Researcher: The target is lysozyme from Weeksellaceae, with this sequence: MDKNLCKKAVDFVCDLEGFKEYAYKDSGGVWTVGYGQTYFSGGKKVMQYDKIGKTESILFVQKKVEKIYYNIVKRINRTLPENQYVALISFVYNVGETAFNRSTLLKFINMNREKIEIISEFKNWVYVKGVFVQGLLNRRLKESSLYFQEKIGELF

The starting minibinder is: RDGYYVSPGETPESARSFLKHFYGIDADNASPEALRAAIERARRDPQLSPESYARILRFLEAKLQ

Backbone model:
Amino acid sequence: MDKNLCKKAVDFVCDLEGFKEYAYKDSGGVWTVGYGQTYFSGGKKVMQYDKIGKTESILFVQKKVEKIYYNIVKRINRTLPENQYVALISFVYNVGETAFNRSTLLKFINMNREKIEIISEFKNWVYVKGVFVQGLLNRRLKESSLYFQEKIGELF
Amino acid sequence: RDGYYVSPGETPESARSFLKHFYGIDADNASPEALRAAIERARRDPQLSPESYARILRFLEAKLQ
């Protein structure tokens, strides 16, 4: 993975996730810590009362960003600009590879579908356990805005 | 986080939540008229892909039975 791309992706993900030193429950009731991680590098799940320092959490993000990048590259059948890889890395960091692999978003990217259709597919990924989460919509709009290099609002 | 995040209509819960939040419809208590109106609204909704529309349609049709 290119070092400049990796830095941009890590910075974007960390900015969107924000840092939490102590474990907290996310909107779906899952113990989360650091920059949005639900497990530690050894595979241990985050539990109540767990904590992480910024340096260790950034290292986790970097390793996960690199893994996500290689999985995206395997599934994208065309070359994307850097900003689009960063947006997709952030998306996959949040929703996971299984969700991305089945998504209409991935299908439409590979088909080179129109901007409106791709934005609509980003905006569809806003449910946790089937319940709408406003914070996810806000994140999808930021990811879409990076993908297209323009401000994308709720009414685009 | 596999299976934790879903798109509209991938589960009955996400279909209900979409209808409640974006259409203002309580699908479990809506009249057949309201459910049919929701189908027509979803057909024209630019925020729904064809796949998402098909899933929402399947959910609404099951409620109409």

Modeller: Every structure and binding outcome here is a computed prediction, not an experimental measurement.

Researcher: Assume E13P is introduced into the binder. Is binding predicted to drop?

Modeller: Yes, it is predicted to drop. The binder's E13, in helix 1, rests against the target's G130, and with proline there is no reliably placed complex. Proline lacks a backbone amide hydrogen and may disturb the helix. The starting design remains the baseline.

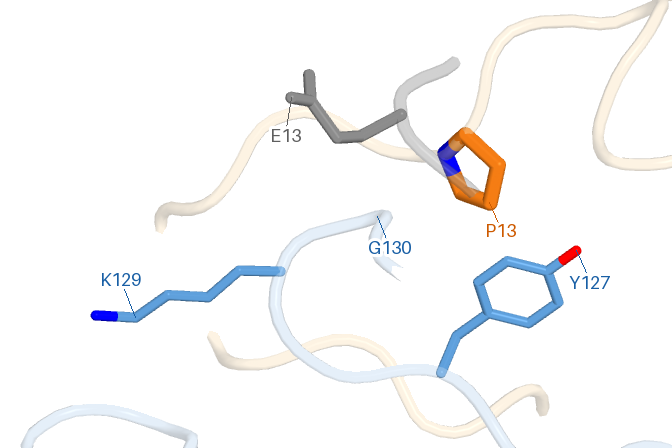
E13P near target Y127, K129 and G130, with the old side chain gray, the new one orange and target residues blue. Dashes in these pictures mark polar contacts in a single prediction; some don't hold up in repeat predictions, and the text doesn't count them.

Researcher: True or false: S17L with E51Q would outperform the baseline.

Modeller: False, it is predicted to underperform. Binder S17, in helix 1, lies against target Y127 and V131 and hydrogen-bonds to the F132 backbone. Binder E51, in helix 3, hydrogen-bonds to target T104 and forms a salt bridge with K107. The variant has no dependable pose, and losing either the hydroxyl or the charge could be responsible.

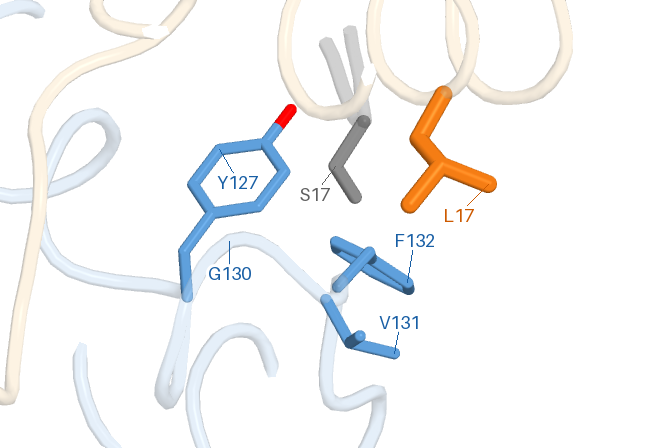
S17L beside target Y127, V131 and F132.

Researcher: Good or bad for binding: S49L?

Modeller: Neither, in the prediction, so the baseline stays. This loop serine touches target F108 and hydrogen-bonds to E121. Leucine gives up that bond but meets target F108, E117 and S120. The added packing may offset the loss, though contacts also come and go elsewhere.

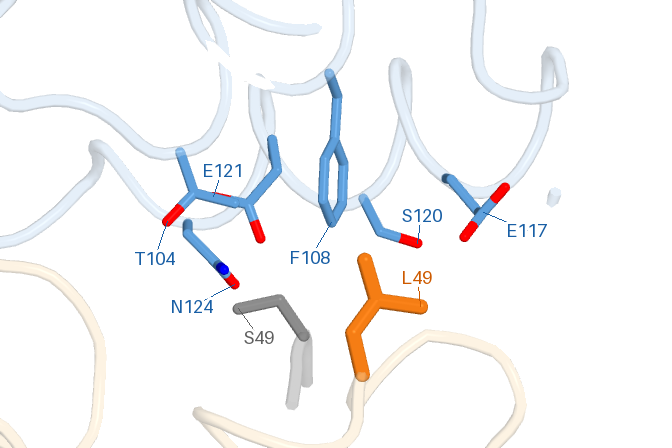
S49L among target F108, E117, S120 and E121.

Researcher: Should E13R be avoided?

Modeller: Yes, predicted binding drops. Glutamate sits against target G130, whereas arginine leaves the binder's placement uncertain. Arginine suits helices, so helix disruption alone is unlikely to explain this position's sensitivity.

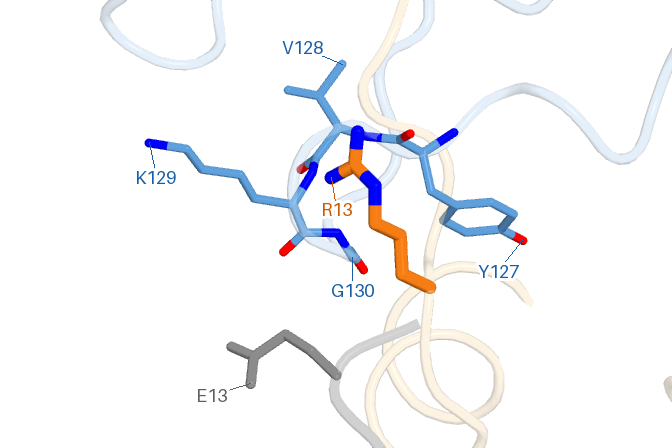
E13R laid onto the earlier design's pose, near target Y127, K129 and G130.

Researcher: Does D2E with S17K leave binding intact?

Modeller: No, the pair is predicted to impair it. In the baseline, the binder's loop residue D2 hydrogen-bonds to target T98, while binder S17 nestles against target Y127 and V131. No trustworthy pose emerges afterward. Position 17 may have little room for a long side chain, but neither replacement there comes alone.

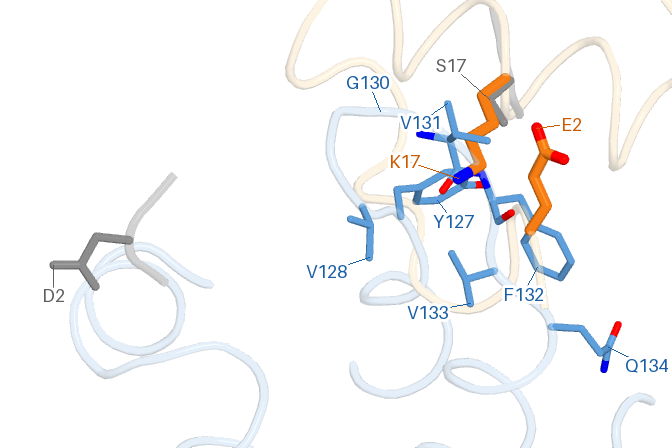
The S17K and D2E variant laid onto the earlier design's pose, with target Y127, V131 and F132.

Researcher: Suppose P8N and S52Q go in together. Is binding predicted to drop?

Modeller: No, it is predicted to rise greatly, and this becomes the baseline. Binder P8, in a loop, lies against target N124 and Y127; asparagine contacts W125 and bonds to N124 through its own backbone. Binder S52, in helix 3, only grazes target N124, whereas the longer glutamine rests on it and hydrogen-bonds to S120 and E121.

The pose shifts too. Binder V6 now meets target V95 and L136, and binder S7 pairs backbones with target V126, while the hydrogen bonds from binder D2 to target T98 and binder Y4 to target D26 disappear. A freer loop and a longer polar reach may both help, but their effects cannot be separated.

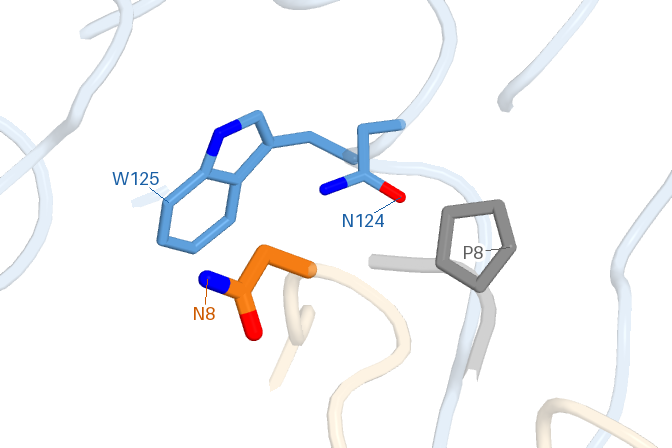
P8N beside target N124 and W125, with the old binder laid onto the new pose.

Researcher: True or false: D2H with S7N would beat this new baseline.

Modeller: False, it is expected to bind less well. In the shifted pose, binder D2 forms a salt bridge with target K64. Histidine trades that for a bond to the target's G36 backbone and contact with G36, Y93 and N94. Binder S7 pairs backbones with target V126 and Y127, but asparagine keeps only the Y127 pairing. Either loss could matter.

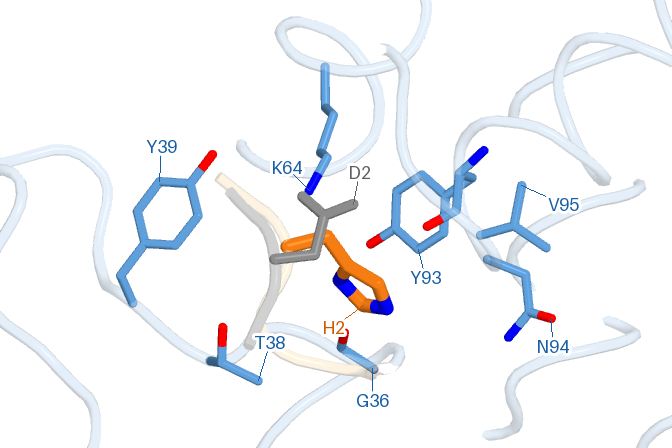
D2H near target G36, K64, Y93 and N94.

Researcher: Is D2R good or bad for binding?

Modeller: Neither; predicted binding is about level, and D2 stays. Arginine loses the salt bridge to target K64 and merely brushes E17, G36, T38 and N94, which suggests that the bridge is dispensable.

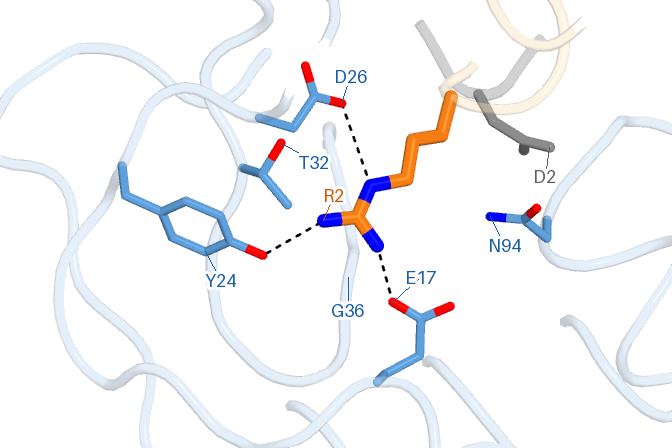
D2R near target E17, G36 and N94, with the old binder laid onto the new pose.

Researcher: Should S14D with Q47A be avoided?

Modeller: Yes, modelled binding falls. Binder S14, in helix 1, touches target Y127 and G130 and shares a backbone hydrogen bond with G130; aspartate retains only Y127. The binder's loop residue Q47 bonds to target S120 and K123 and leans on F156, while alanine just skims S120. Both sites lose contacts, so either may contribute.

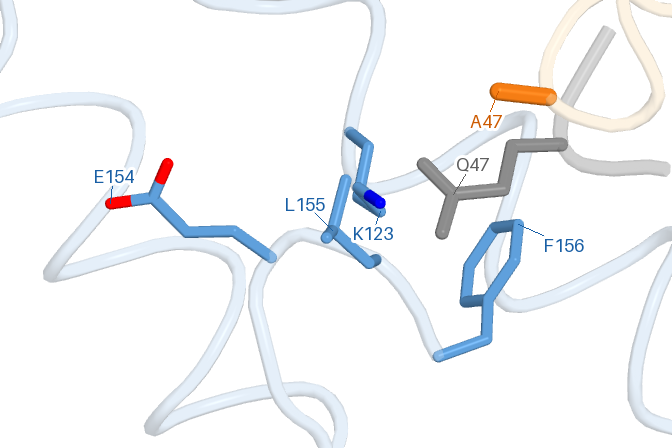
Q47A near target K123, L155 and F156.

Researcher: Does S7N with P46F leave binding intact?

Modeller: No, it weakens in the prediction. Here binder N7 keeps serine's backbone pairing and adds bonds to the target's K129 and G130 backbone. In the binder's later loop, P46 hardly reaches target I116, while phenylalanine lies on L155. However, binder Q47 loses its bond to target K123, and binder Q52 its packing against target N124. With gains elsewhere too, the contacts do not clearly explain the drop.

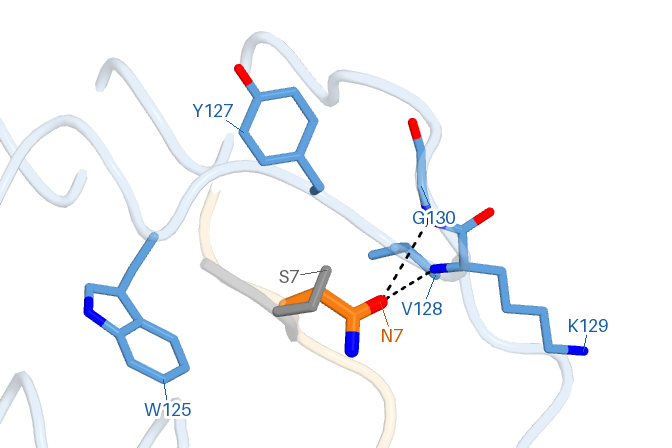
S7N beside target Y127, K129 and G130.

Researcher: Assume V6S is introduced. Is binding predicted to fall?

Modeller: Yes, it is. The loop valine fits against the target's hydrophobic V95, W125 and L136. Serine instead makes a backbone bond with target Y127, the pose shifts, and binder S7 loses its backbone pairing. A nonpolar side chain here probably anchors the loop.

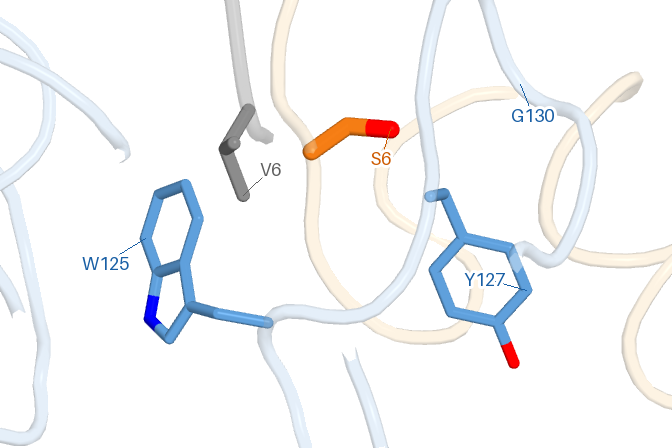
V6S near target W125 and Y127, with the old binder laid onto the new pose.

Researcher: True or false: E13L would outperform the baseline.

Modeller: False, it is predicted to bind far worse. The binder adopts a different pose, with leucine against target L155 where glutamate meets G130. Proline, arginine and leucine all fare worse, so glutamate's charge may help set the orientation, although its modest contact does not show how.

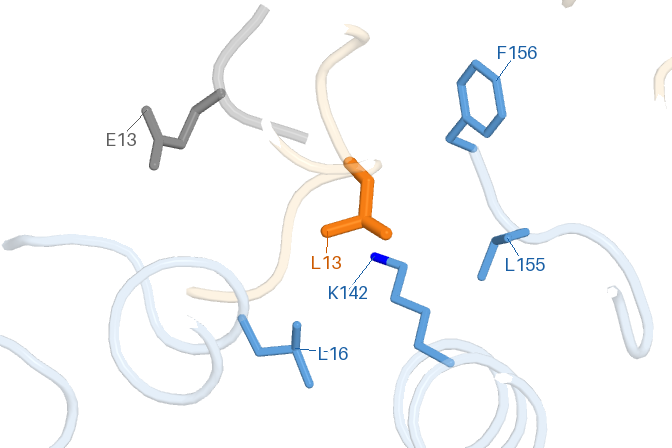
E13L near target L155 and F156, with the old binder laid onto the new pose.

Researcher: Good or bad for binding: R1P with F22M?

Modeller: Bad, according to the prediction. Binder position 1 has no lasting target contact as either residue. Binder F22, in helix 1, presses against target F132 and L137, while methionine only grazes F132. Lost aromatic packing is a plausible cause, though this round cannot exclude an effect of proline.

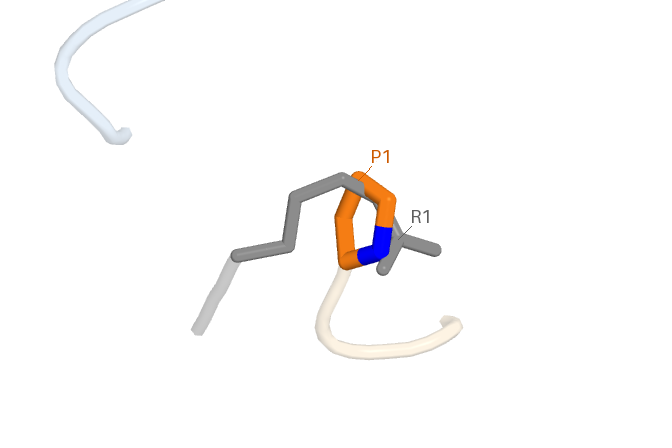
R1P, with no target residue close enough to be drawn.

Researcher: Should E51Q with Q52D be avoided?

Modeller: Yes, computed binding drops. Binder position 51 goes from brushing target T104 to resting on F108. At binder position 52, aspartate keeps the bond to target S120 but loses glutamine's bond to E121 and packing on N124. It also puts a negative charge beside E121. Repulsion may contribute, as may the backbone bonds lost at binder S7 and S14.

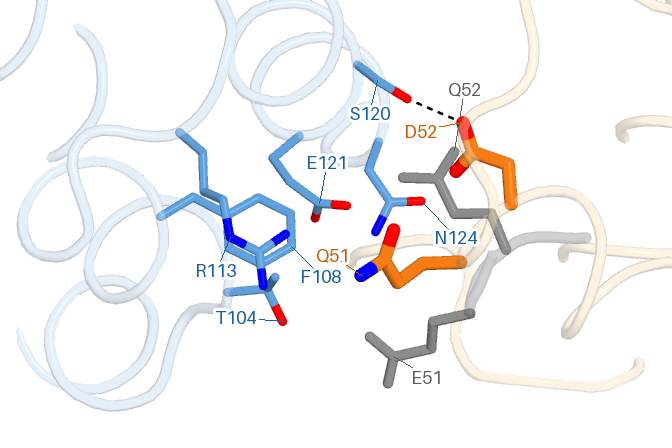
Q52D and E51Q near target F108, S120, E121 and N124.

Researcher: Does S7N with N8P leave binding intact?

Modeller: No, predicted binding is severely impaired. In the baseline these loop residues bond through their backbones to target N124, V126 and Y127; the variant cannot be placed with confidence. Restoring proline may restrict the loop's shape, but S7N could share the responsibility.

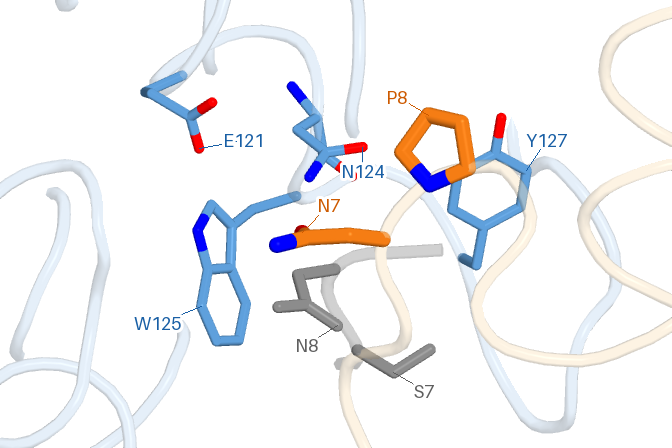
S7N and N8P laid onto the earlier design's pose, near target N124, W125 and Y127.

Researcher: Suppose F22Y is introduced. Is binding predicted to drop?

Modeller: No, it is predicted to stay about level, and F22 remains. Tyrosine only lightly touches target K123, F132 and L137, loosening phenylalanine's packing on the latter pair. A new backbone bond between binder G9 and target N124 may compensate.

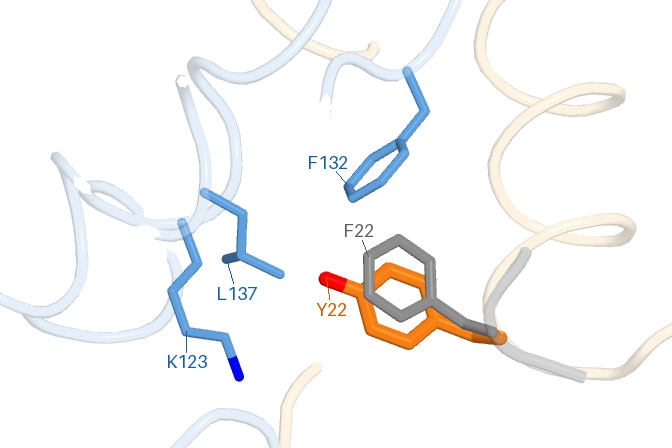
F22Y beside target K123, F132 and L137.

Researcher: True or false: N8Q with F18L would beat the baseline.

Modeller: False, its predicted binding is much worse. Binder N8 engages target N124 and W125, while binder F18, in helix 1, scarcely reaches target Y127. The variant has no reliable pose. Glutamine might fit the loop poorly, or F18 might support the binder's own fold; this round cannot distinguish them.

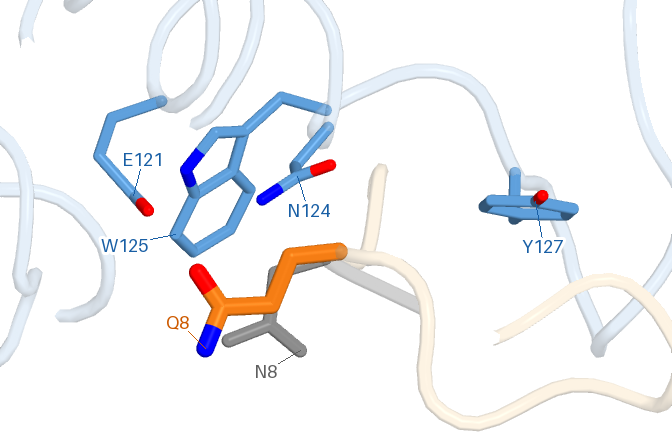
N8Q near target N124, W125 and Y127.

Researcher: Is S7T good or bad for binding?

Modeller: Good, in the prediction, and it joins the baseline. Threonine keeps serine's backbone pairing with target V126 and Y127, and binder G9 gains a backbone bond with target N124. Threonine's branched side chain favors extended backbones, so it may steady this strand-like stretch.

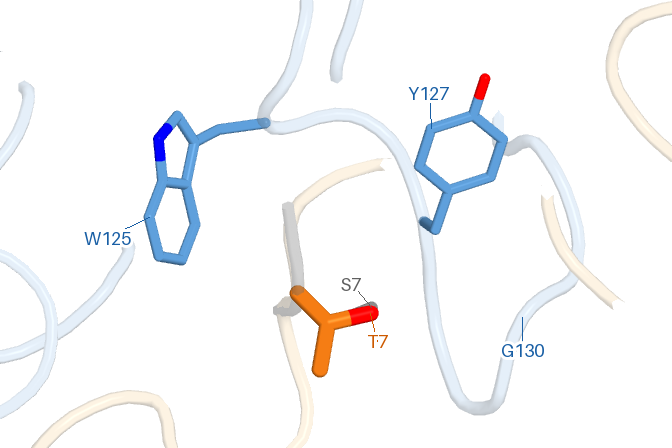
S7T beside target W125, Y127 and G130.

Researcher: Should Y4E with S49D be avoided?

Modeller: No, the pair boosts predicted binding, and both changes are kept. The binder's loop residue Y4 skims target V30 and V95, and glutamate skims only V95. Binder position 49 goes from grazing target S120 and E121 to resting on F108, with its new negative charge near E121. Binder E51 no longer sits close to that target glutamate, so one unfavorable pairing replaces another. The contacts do not readily explain the gain.

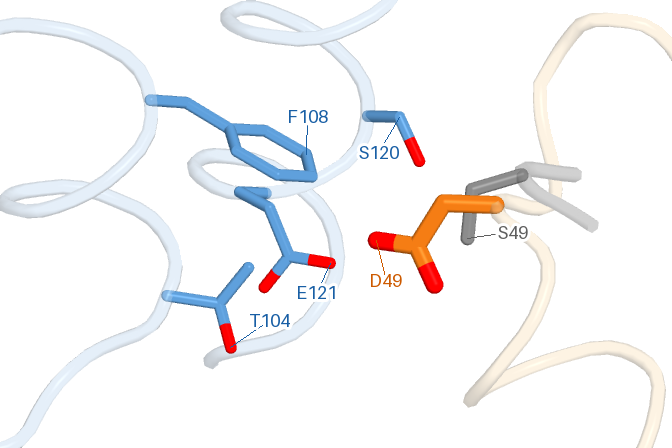
S49D near target F108, S120 and E121.

Researcher: Which design comes out best overall?

Modeller: The one carrying Y4E, S7T, P8N, S49D and S52Q. It is predicted to bind far better than the start, with a confidently modelled interface. Its sequence is: RDGEYVTNGETPESARSFLKHFYGIDADNASPEALRAAIERARRDPQLDPEQYARILRFLEAKLQ

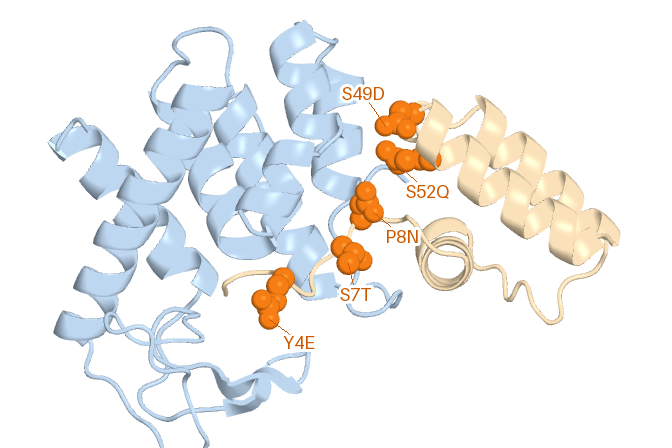
The whole final complex, with the target pale blue, the binder pale orange and side chains that differ from the start as orange spheres.

Researcher: What does this target want from a binder?

Modeller: The predictions favor a loop that pairs backbones with target N124, V126 and Y127. On the binder, that means threonine at 7, asparagine at 8 and glycine at 9, next to a nonpolar V6 against target V95 and L136.

In helix 1, they favor glutamate at 13 and small serines at 14 and 17, along target Y127 and G130 to F132, plus an aromatic ring at binder position 22 by target F132 and L137. Glutamines at binder positions 47 and 52 supply hydrogen bonds around target S120, E121 and K123. Binder positions 2 and 49 appear more tolerant.

The predictions argue against proline, arginine or leucine at 13 and serine at 6. Less certainly, because these changes come in pairs, they also disfavor asparagine at 7, proline or glutamine at 8, aspartate at 14 or 52, long side chains at 17, methionine at 22 and alanine at 47.